Researcher: The site on this bacterial N-acetyltransferase domain-containing protein is a helix with exposed cysteines, flanked by loops rich in charged side chains. A nanobody has to cover the nonpolar patch while satisfying the polar groups around it.

The target is: MKIRRANEKDMEGINCLLCQVLAVHHEGRPDLFQKDTKKYTDEELRALLGKDKRPVFVAVDEKEQVMGYAFCIFQQHIGDNILTDIRTLYIDDLCVDEHCRGQQIGRSLYDFVLDFAKKQHCYNVTLNVWACNEGALRFYERCGLVPQKIGMETILTG

The starting nanobody is: QVQLAESGGGLVQAGGSLRLSCAASGRNFKIFSMGWFRQAPGKERDFVAGIRWYNGNTYYADSVKGRFTITRDNYKNTLYLQMDSLKPEDTAVYYCKGYFQNKERNTFLAVWGQGTLVTVSS

This is the structural model for those sequences.
């Protein structure tokens, strides 16, 4: 297993995993996440892979087949009235192929992103977890993440 | 509009074999991957085996490695699970699941089959 920056040759494997993530989100909150949709057009994904402020990493096997990915975003609030100007690497989406679980791919991706963030002089690495995704929550807790903030909801239709 | 139809479940003695089939049907779809999951009474649905359709790579849960074999027929869009050396702990409802691209709408979807019961007696 090798972890590297994603490029266009990885788009088929990335789309396969994006399909899995959509299914997980829809199954957990069908009121919030559509099914039978697509997060990025192929043109949008291709353009995103070229952006240095939005690095995408892939974990690949010995045949260069995508086993997992991490979509990341650099964030910094320069000149904000209340926030400091720390540098953050935000993990927008980290996914491992459901067929490849139990091979420590998720931990390896996270550790790689953490090391990358350190080398880029980030103060922290952050992410959000949907409450309905208990598996992801347990995974990140085992990785040593702690709650930064908690999003809360009350539904008014019932 | 992809539908999955499972078959091949039943009752078998410990040490025996069964072969499950799952046919994908519909119009204007591309298969990303398909796989088998199982749910024993009172348990969560667990991954068993999967195949990445576009390159043929196979994956197995540790509990079934060496006993189960996943295969595909690209022309029939059919997934197979050969289950050998069956144990009572393999007793479960087995579900086929697939991830697809709708080529007409250029969208993604996941589809589950109805499930087929496998019972392994001691």
């Amino acid at each position: 297993m090798k972890i590297r920056r994603a490029n266009e040759k990885d788009m088929e494997g990335i789309n396969c995993l994006l399909c899995q993530v959509l299914a997980v989100h829809h199954e957990g909150r069908p009121d919030l996440f559509q099914k039978d949709t697509k997060k990025y057009t192929d043109e949008e994904l291709r353009a995103l892979l070229g952006k240095d402020k939005r690095p995408v990493f892939v974990a690949v096997d010995e045949k260069e087949q995508v086993m997992g990915y991490a979509f990341c975003i650099f964030q910094q609030h320069i000149g904000d009235n209340i926030l400091t100007d720390i540098r953050t690497l935000y993990i927008d989406d980290l996914c491992v192929d459901e067929h490849c679980r139990g091979q420590q791919i998720g931990r390896s991706l996270y550790d790689f992103v953490l090391d990358f963030a350190k080398k880029q002089h980030c103060y922290n690495v952050t992410l959000n977890v949907w409450a309905c995704n208990e598996g992801a929550l347990r995974f990140y807790e085992r990785c040593g993440l702690v709650p930064q903030k908690i999003g809360m909801e009350t539904i008014l239709t019932g | 509009q992809v539908q999955l139809a499972e078959s091949g479940g039943g009752l078998v003695q410990a040490g025996g074999s069964l072969r499950l089939s799952c046919a994908a049907s519909g119009r204007n779809f591309k298969i990303f991957s398909m796989g088998w999951f199982r749910q024993a009474p009172g348990k969560e649905r667990d991954f068993v085996a999967g195949i990445r359709w576009y390159n043929g790579n196979t994956y197995y849960a540790d509990s079934v490695k060496g006993r189960f074999t996943i295969t595909r027929d690209n022309y029939k869009n059919t997934l197979y699970l050969q289950m050998d050396s069956l144990k009572p702990e393999d007793t479960a409802v087995y579900y086929c699941k697939g991830y697809f691209q709708n080529k007409e709408r250029n969208t993604f979807l996941a589809v589950w089959g109805q499930g087929t019961l496998v019972t392994v007696s001691s």

Modeller: All structures and outcomes here come from comparing predicted complexes, not from measurement. Numbering runs sequentially along each chain, without an antibody scheme.

Researcher: Tell me if Arg52Tyr with Asn102Gln compromises the nanobody's binding.

Modeller: It doesn't; predicted binding strengthens, and both changes carry forward. In CDR2, arginine forms a salt bridge with target Asp97. Tyrosine instead hydrogen-bonds to target Asp97 and His99 and lies against Cys16 and Gln65. Position 102 in CDR3 hardly engages the target either way, so the ring probably matters more, though it isn't isolated.

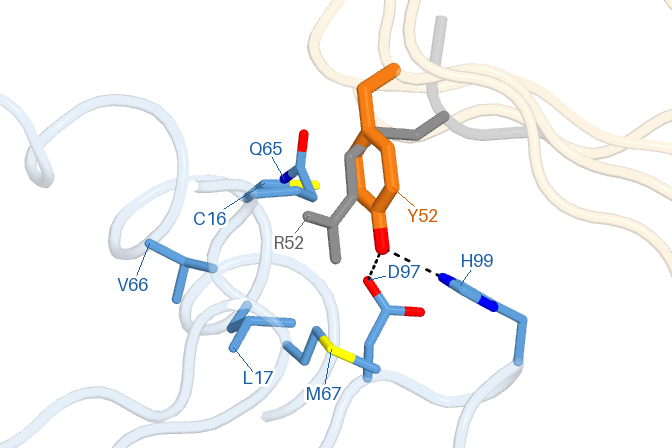
Arg52Tyr, with the old side chain gray, the new one orange, and target residues including Cys16, Asp97 and His99 blue. These views use one predicted model apiece and draw its polar contacts as dashes; the description keeps to bonds found in a majority of the models.

Researcher: How does Tyr54Trp with Tyr99Asn compare with the running best in affinity?

Modeller: It is predicted to outperform it and becomes the running best. Trp54 in CDR2 gives up a hydrogen bond to target Gln65 but spreads along the helix from Glu12 to Gly13 and Cys16, where glycine plausibly leaves room for a broad ring. Asn99 in CDR3 keeps tyrosine's contact with target Cys19 and hydrogen bond to Glu98. Either change could be responsible.

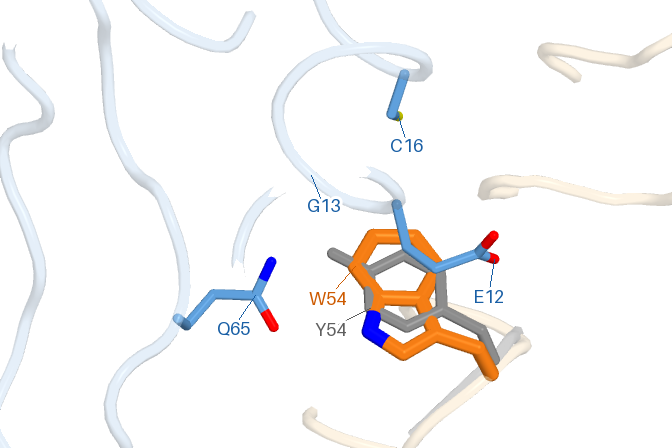
Tyr54Trp beside target Glu12, Gly13, Cys16 and Gln65.

Researcher: True or false: Tyr52Ser with Tyr59Leu would outperform the running best.

Modeller: False, it is predicted to underperform badly, with no reliable placement. Two CDR2 rings disappear, along with hydrogen bonds from Tyr52 to target Asp97 and from Tyr59 to target Asp61, which may leave the loop unanchored.

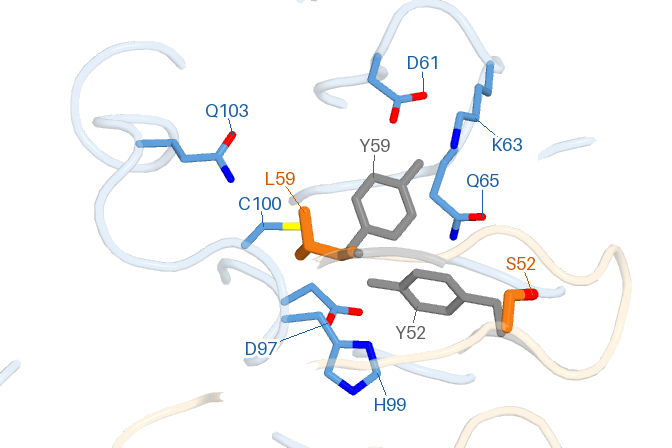
Tyr52Ser and Tyr59Leu laid onto the earlier pose, near target Asp61, Gln65, Asp97 and His99.

Researcher: Tell me if Tyr52Arg with Trp54Tyr compromises binding.

Modeller: Yes, predicted binding suffers greatly, and the docking is too uncertain to read new contacts. Both rings covering target Cys16 are replaced. These are the starting residues, so their suitability may depend on the rest of the nanobody.

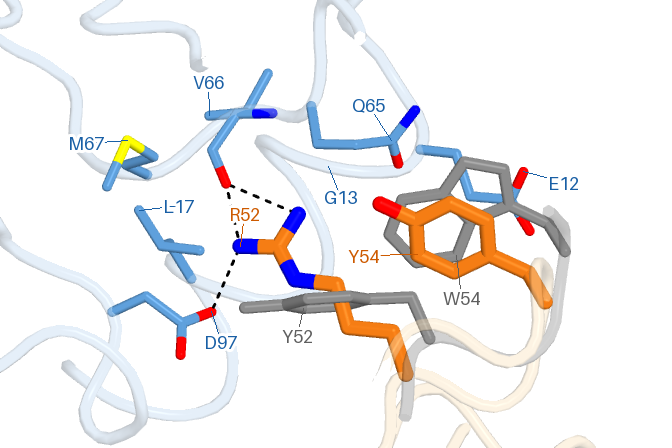
Tyr52Arg and Trp54Tyr near target Glu12, Gln65 and Asp97.

Researcher: I would like to know how Asn57Gly compares with the running best.

Modeller: It falls far short in predicted affinity, without a dependable binding orientation. Asn57 in CDR2 rests against target Lys63 and hydrogen-bonds to Gln65. Glycine removes the amide and may also loosen the loop.

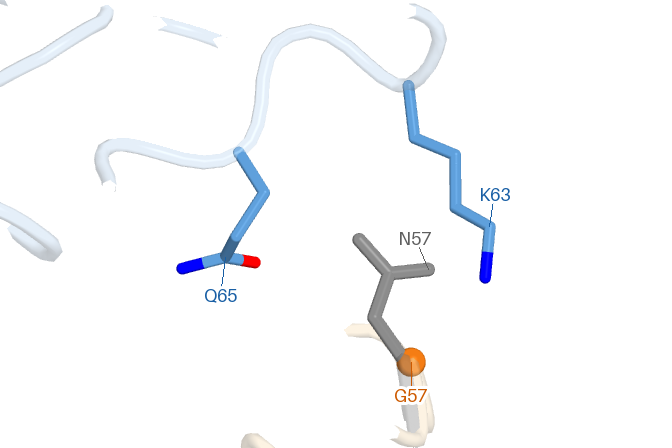
Asn57Gly laid onto the earlier pose, beside target Lys63 and Gln65.

Researcher: True or false: Asn106Gly would outperform the running best.

Modeller: True, predicted binding improves, and the change is kept. This CDR3 position now hydrogen-bonds to target Lys38 through its backbone instead of its side chain, and neighbouring Thr107 gains a hydrogen bond to target Asp36. Glycine's flexibility may let the loop settle better.

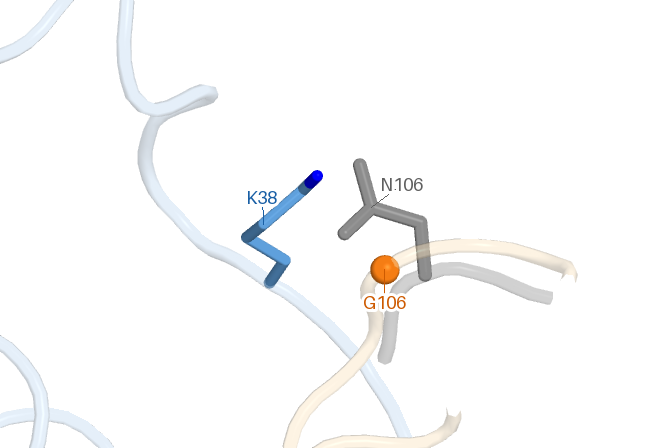
Asn106Gly beside target Lys38.

Researcher: Tell me if Asn55Gln with Leu109Lys compromises binding.

Modeller: Yes, severely in the prediction, and the nanobody shifts. Position 55 in CDR2 trades its hydrogen bond to target Gln65 for a backbone one with Lys63. Position 109 in CDR3 loses contact with target Lys35, perhaps through charge repulsion. The nanobody's Tyr52 also loses its packing against target Cys16 and His99.

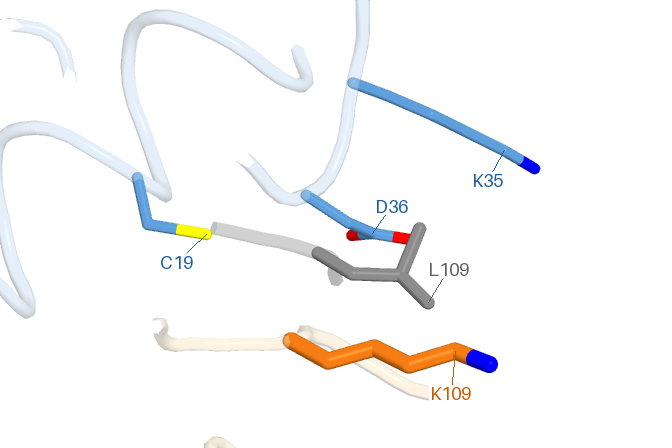
Leu109Lys near target Cys19, Lys35 and Asp36.

Researcher: How does the variant with Phe32Ser and Tyr59Ile compare?

Modeller: Its modelled affinity falls far below the running best. Phe32 in CDR1 covers target Asn15, Cys16 and Cys19, whereas serine only grazes Cys16. Ile59 retains target His99 but loses Asp61 and Gln65. Both missing rings could contribute.

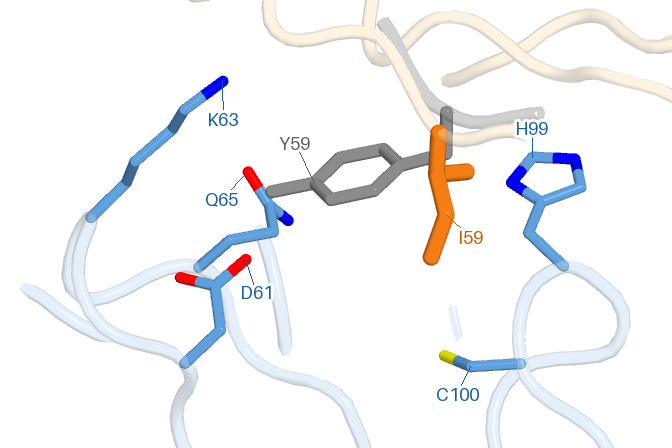
Tyr59Ile near target Asp61, Gln65 and His99.

Researcher: True or false: Tyr52Arg with Gly106Asn would outperform the running best.

Modeller: False, it is expected to underperform. Arginine regains the salt bridge to target Asp97 but gives up tyrosine's packing, and the nanobody's Asn57 and Tyr59 lose their hydrogen bonds. Asn106 undoes an earlier gain, so arginine cannot take all the blame.

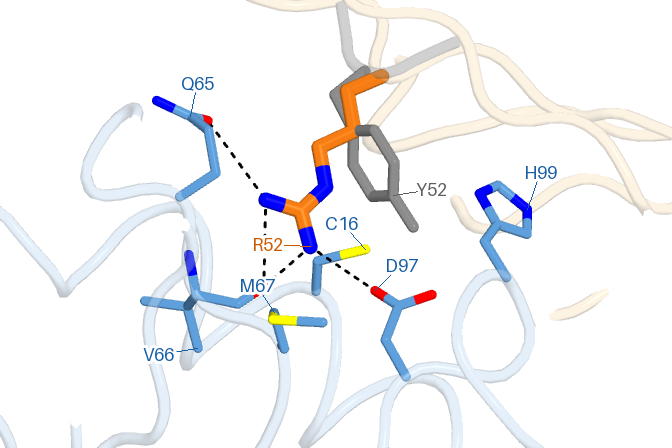
Tyr52Arg near target Cys16, Val66, Asp97 and His99.

Researcher: Tell me if Phe32Tyr with Leu109Tyr compromises binding.

Modeller: Yes, computed binding is much weaker. Tyr32 reaches target Glu12 but leaves Cys19, while Tyr109 keeps target Asp36 but loses Lys35. The added hydroxyl at 32 or bulk at 109 may spoil the fit.

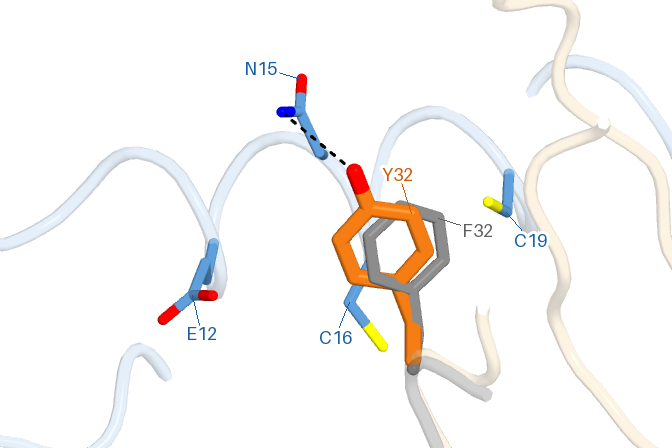
Phe32Tyr beside target Glu12, Asn15, Cys16 and Cys19.

Researcher: Where does Thr58Ala with Thr107Ser stand against the running best?

Modeller: It falls short in predicted affinity, and the contacts don't explain why. Thr58 in CDR2 only brushes target Lys63, and Ser107 preserves threonine's contacts with target Asp36 and Thr37. Threonine's branching might help hold either loop in shape.

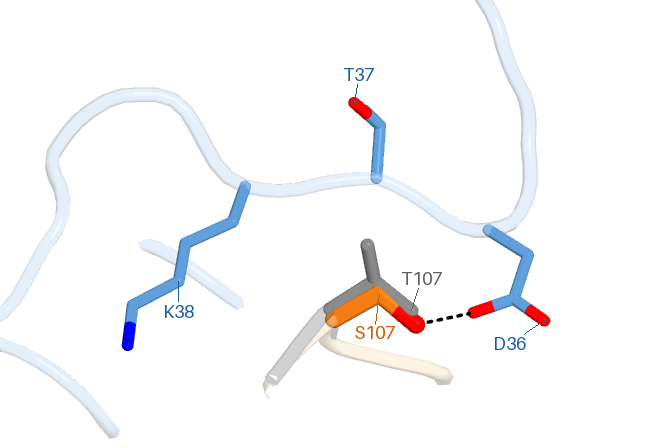
Thr107Ser beside target Asp36, Thr37 and Lys38.

Researcher: True or false: Phe108Ile would outperform the running best.

Modeller: False, it is predicted to bind far more weakly. In CDR3, isoleucine keeps the backbone hydrogen bond with target Thr37 and still touches Leu18 and Cys19, but loses Asn15 and Lys38. Neighbouring Leu109 loses target Lys35 too. This suggests that hydrophobicity is insufficient without the ring's reach.

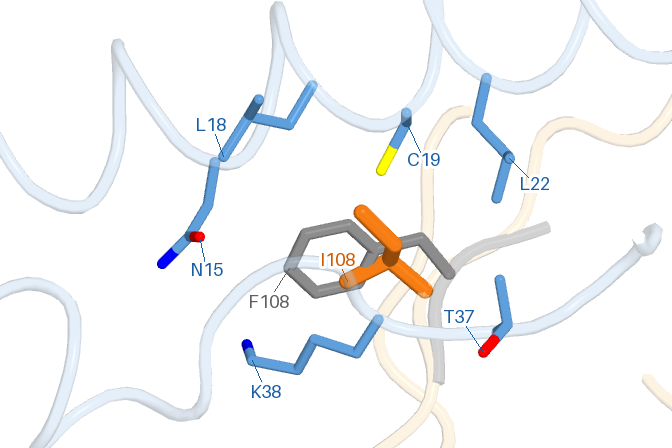
Phe108Ile among target Asn15, Leu18, Cys19 and Lys38.

Researcher: Tell me if Tyr59Leu with Gln102His compromises binding.

Modeller: Yes, the predicted loss is large. Like isoleucine, Leu59 keeps only target His99, giving up Gln65 and the hydrogen bond to Asp61. The nanobody's Tyr52 also loses target Cys16. Position 102 remains peripheral, making the change at 59 the likelier cause.

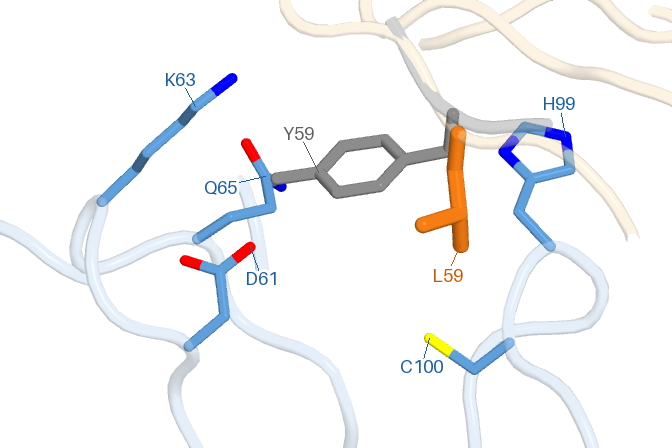
Tyr59Leu near target Asp61, Gln65 and His99.

Researcher: How does Leu109Gln with Ala110Phe compare in affinity?

Modeller: It is predicted to fall far short of the running best. Gln109 hydrogen-bonds to target Asp36 but loses Lys35. Ala110 in CDR3 scarcely meets the target, whereas phenylalanine reaches its Leu22, Ala23, His26, Glu27 and Lys35. That wider contact may bring crowding, or fail to repay the loss of leucine.

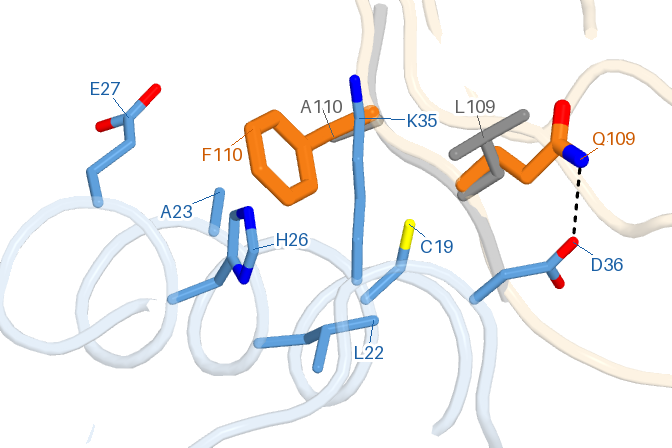
Ala110Phe and Leu109Gln near target Leu22, His26, Lys35 and Asp36.

Researcher: True or false: Thr107Asn with Phe108Asp would outperform the running best.

Modeller: False, modelled binding is far weaker. Asn107 hydrogen-bonds to the backbone of target Asp36. Asp108 gains a salt bridge with target Lys38 but loses Asn15 and Leu18. Placing a charge in this partly nonpolar spot probably costs more than the bridge returns, though Asn107 may contribute.

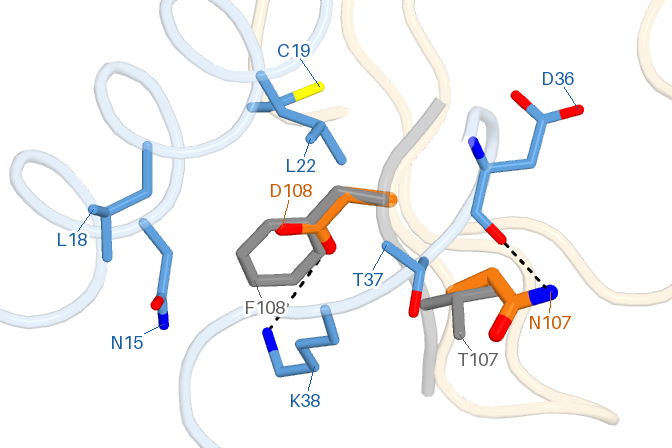
Phe108Asp and Thr107Asn near target Leu18, Cys19, Asp36 and Lys38.

Researcher: Which design is best overall?

Modeller: The one carrying Arg52Tyr, Tyr54Trp, Tyr99Asn, Asn102Gln and Asn106Gly. It is predicted to bind far better than the start, with a confidently modelled interface.

Its sequence is: QVQLAESGGGLVQAGGSLRLSCAASGRNFKIFSMGWFRQAPGKERDFVAGIYWWNGNTYYADSVKGRFTITRDNYKNTLYLQMDSLKPEDTAVYYCKGNFQQKERGTFLAVWGQGTLVTVSS

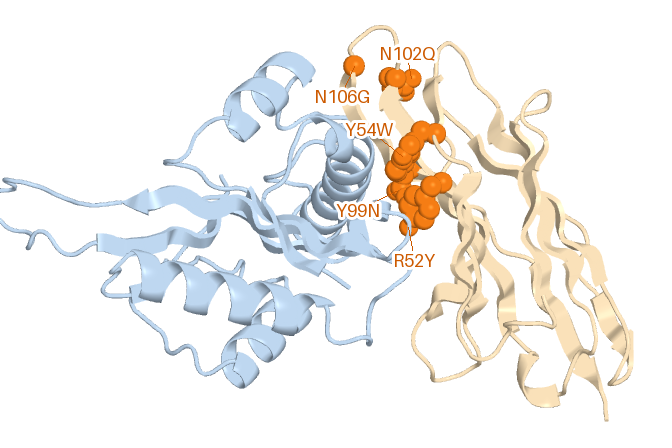
The final complex, with the target pale blue, the nanobody pale orange and side chains that differ from the start as orange spheres.

Researcher: What does this target want from a binder?

Modeller: The predictions favor aromatic cover around target Cys16 and Cys19, supplied by the nanobody's Phe32, Tyr52, Trp54 and Phe108, with the clearest evidence for Phe108. In CDR2, they favor tyrosines at 52 and 59 that both pack and hydrogen-bond to target aspartates, plus short amides at 55 and 57 facing target Gln65. In CDR3, they favor Gly106, Thr107 and Leu109 along the target's Lys35 to Lys38 loop. Salt bridges from the nanobody's Lys30, Lys97 and Arg105 to target Glu12, Glu98 and Asp36 are present but untested.

They disfavor smaller side chains in place of those rings, and glycine at 57, although it suits 106. Paired changes also caution against charge at 108, replacing Leu109 and bulk at 110, even where new contacts appear.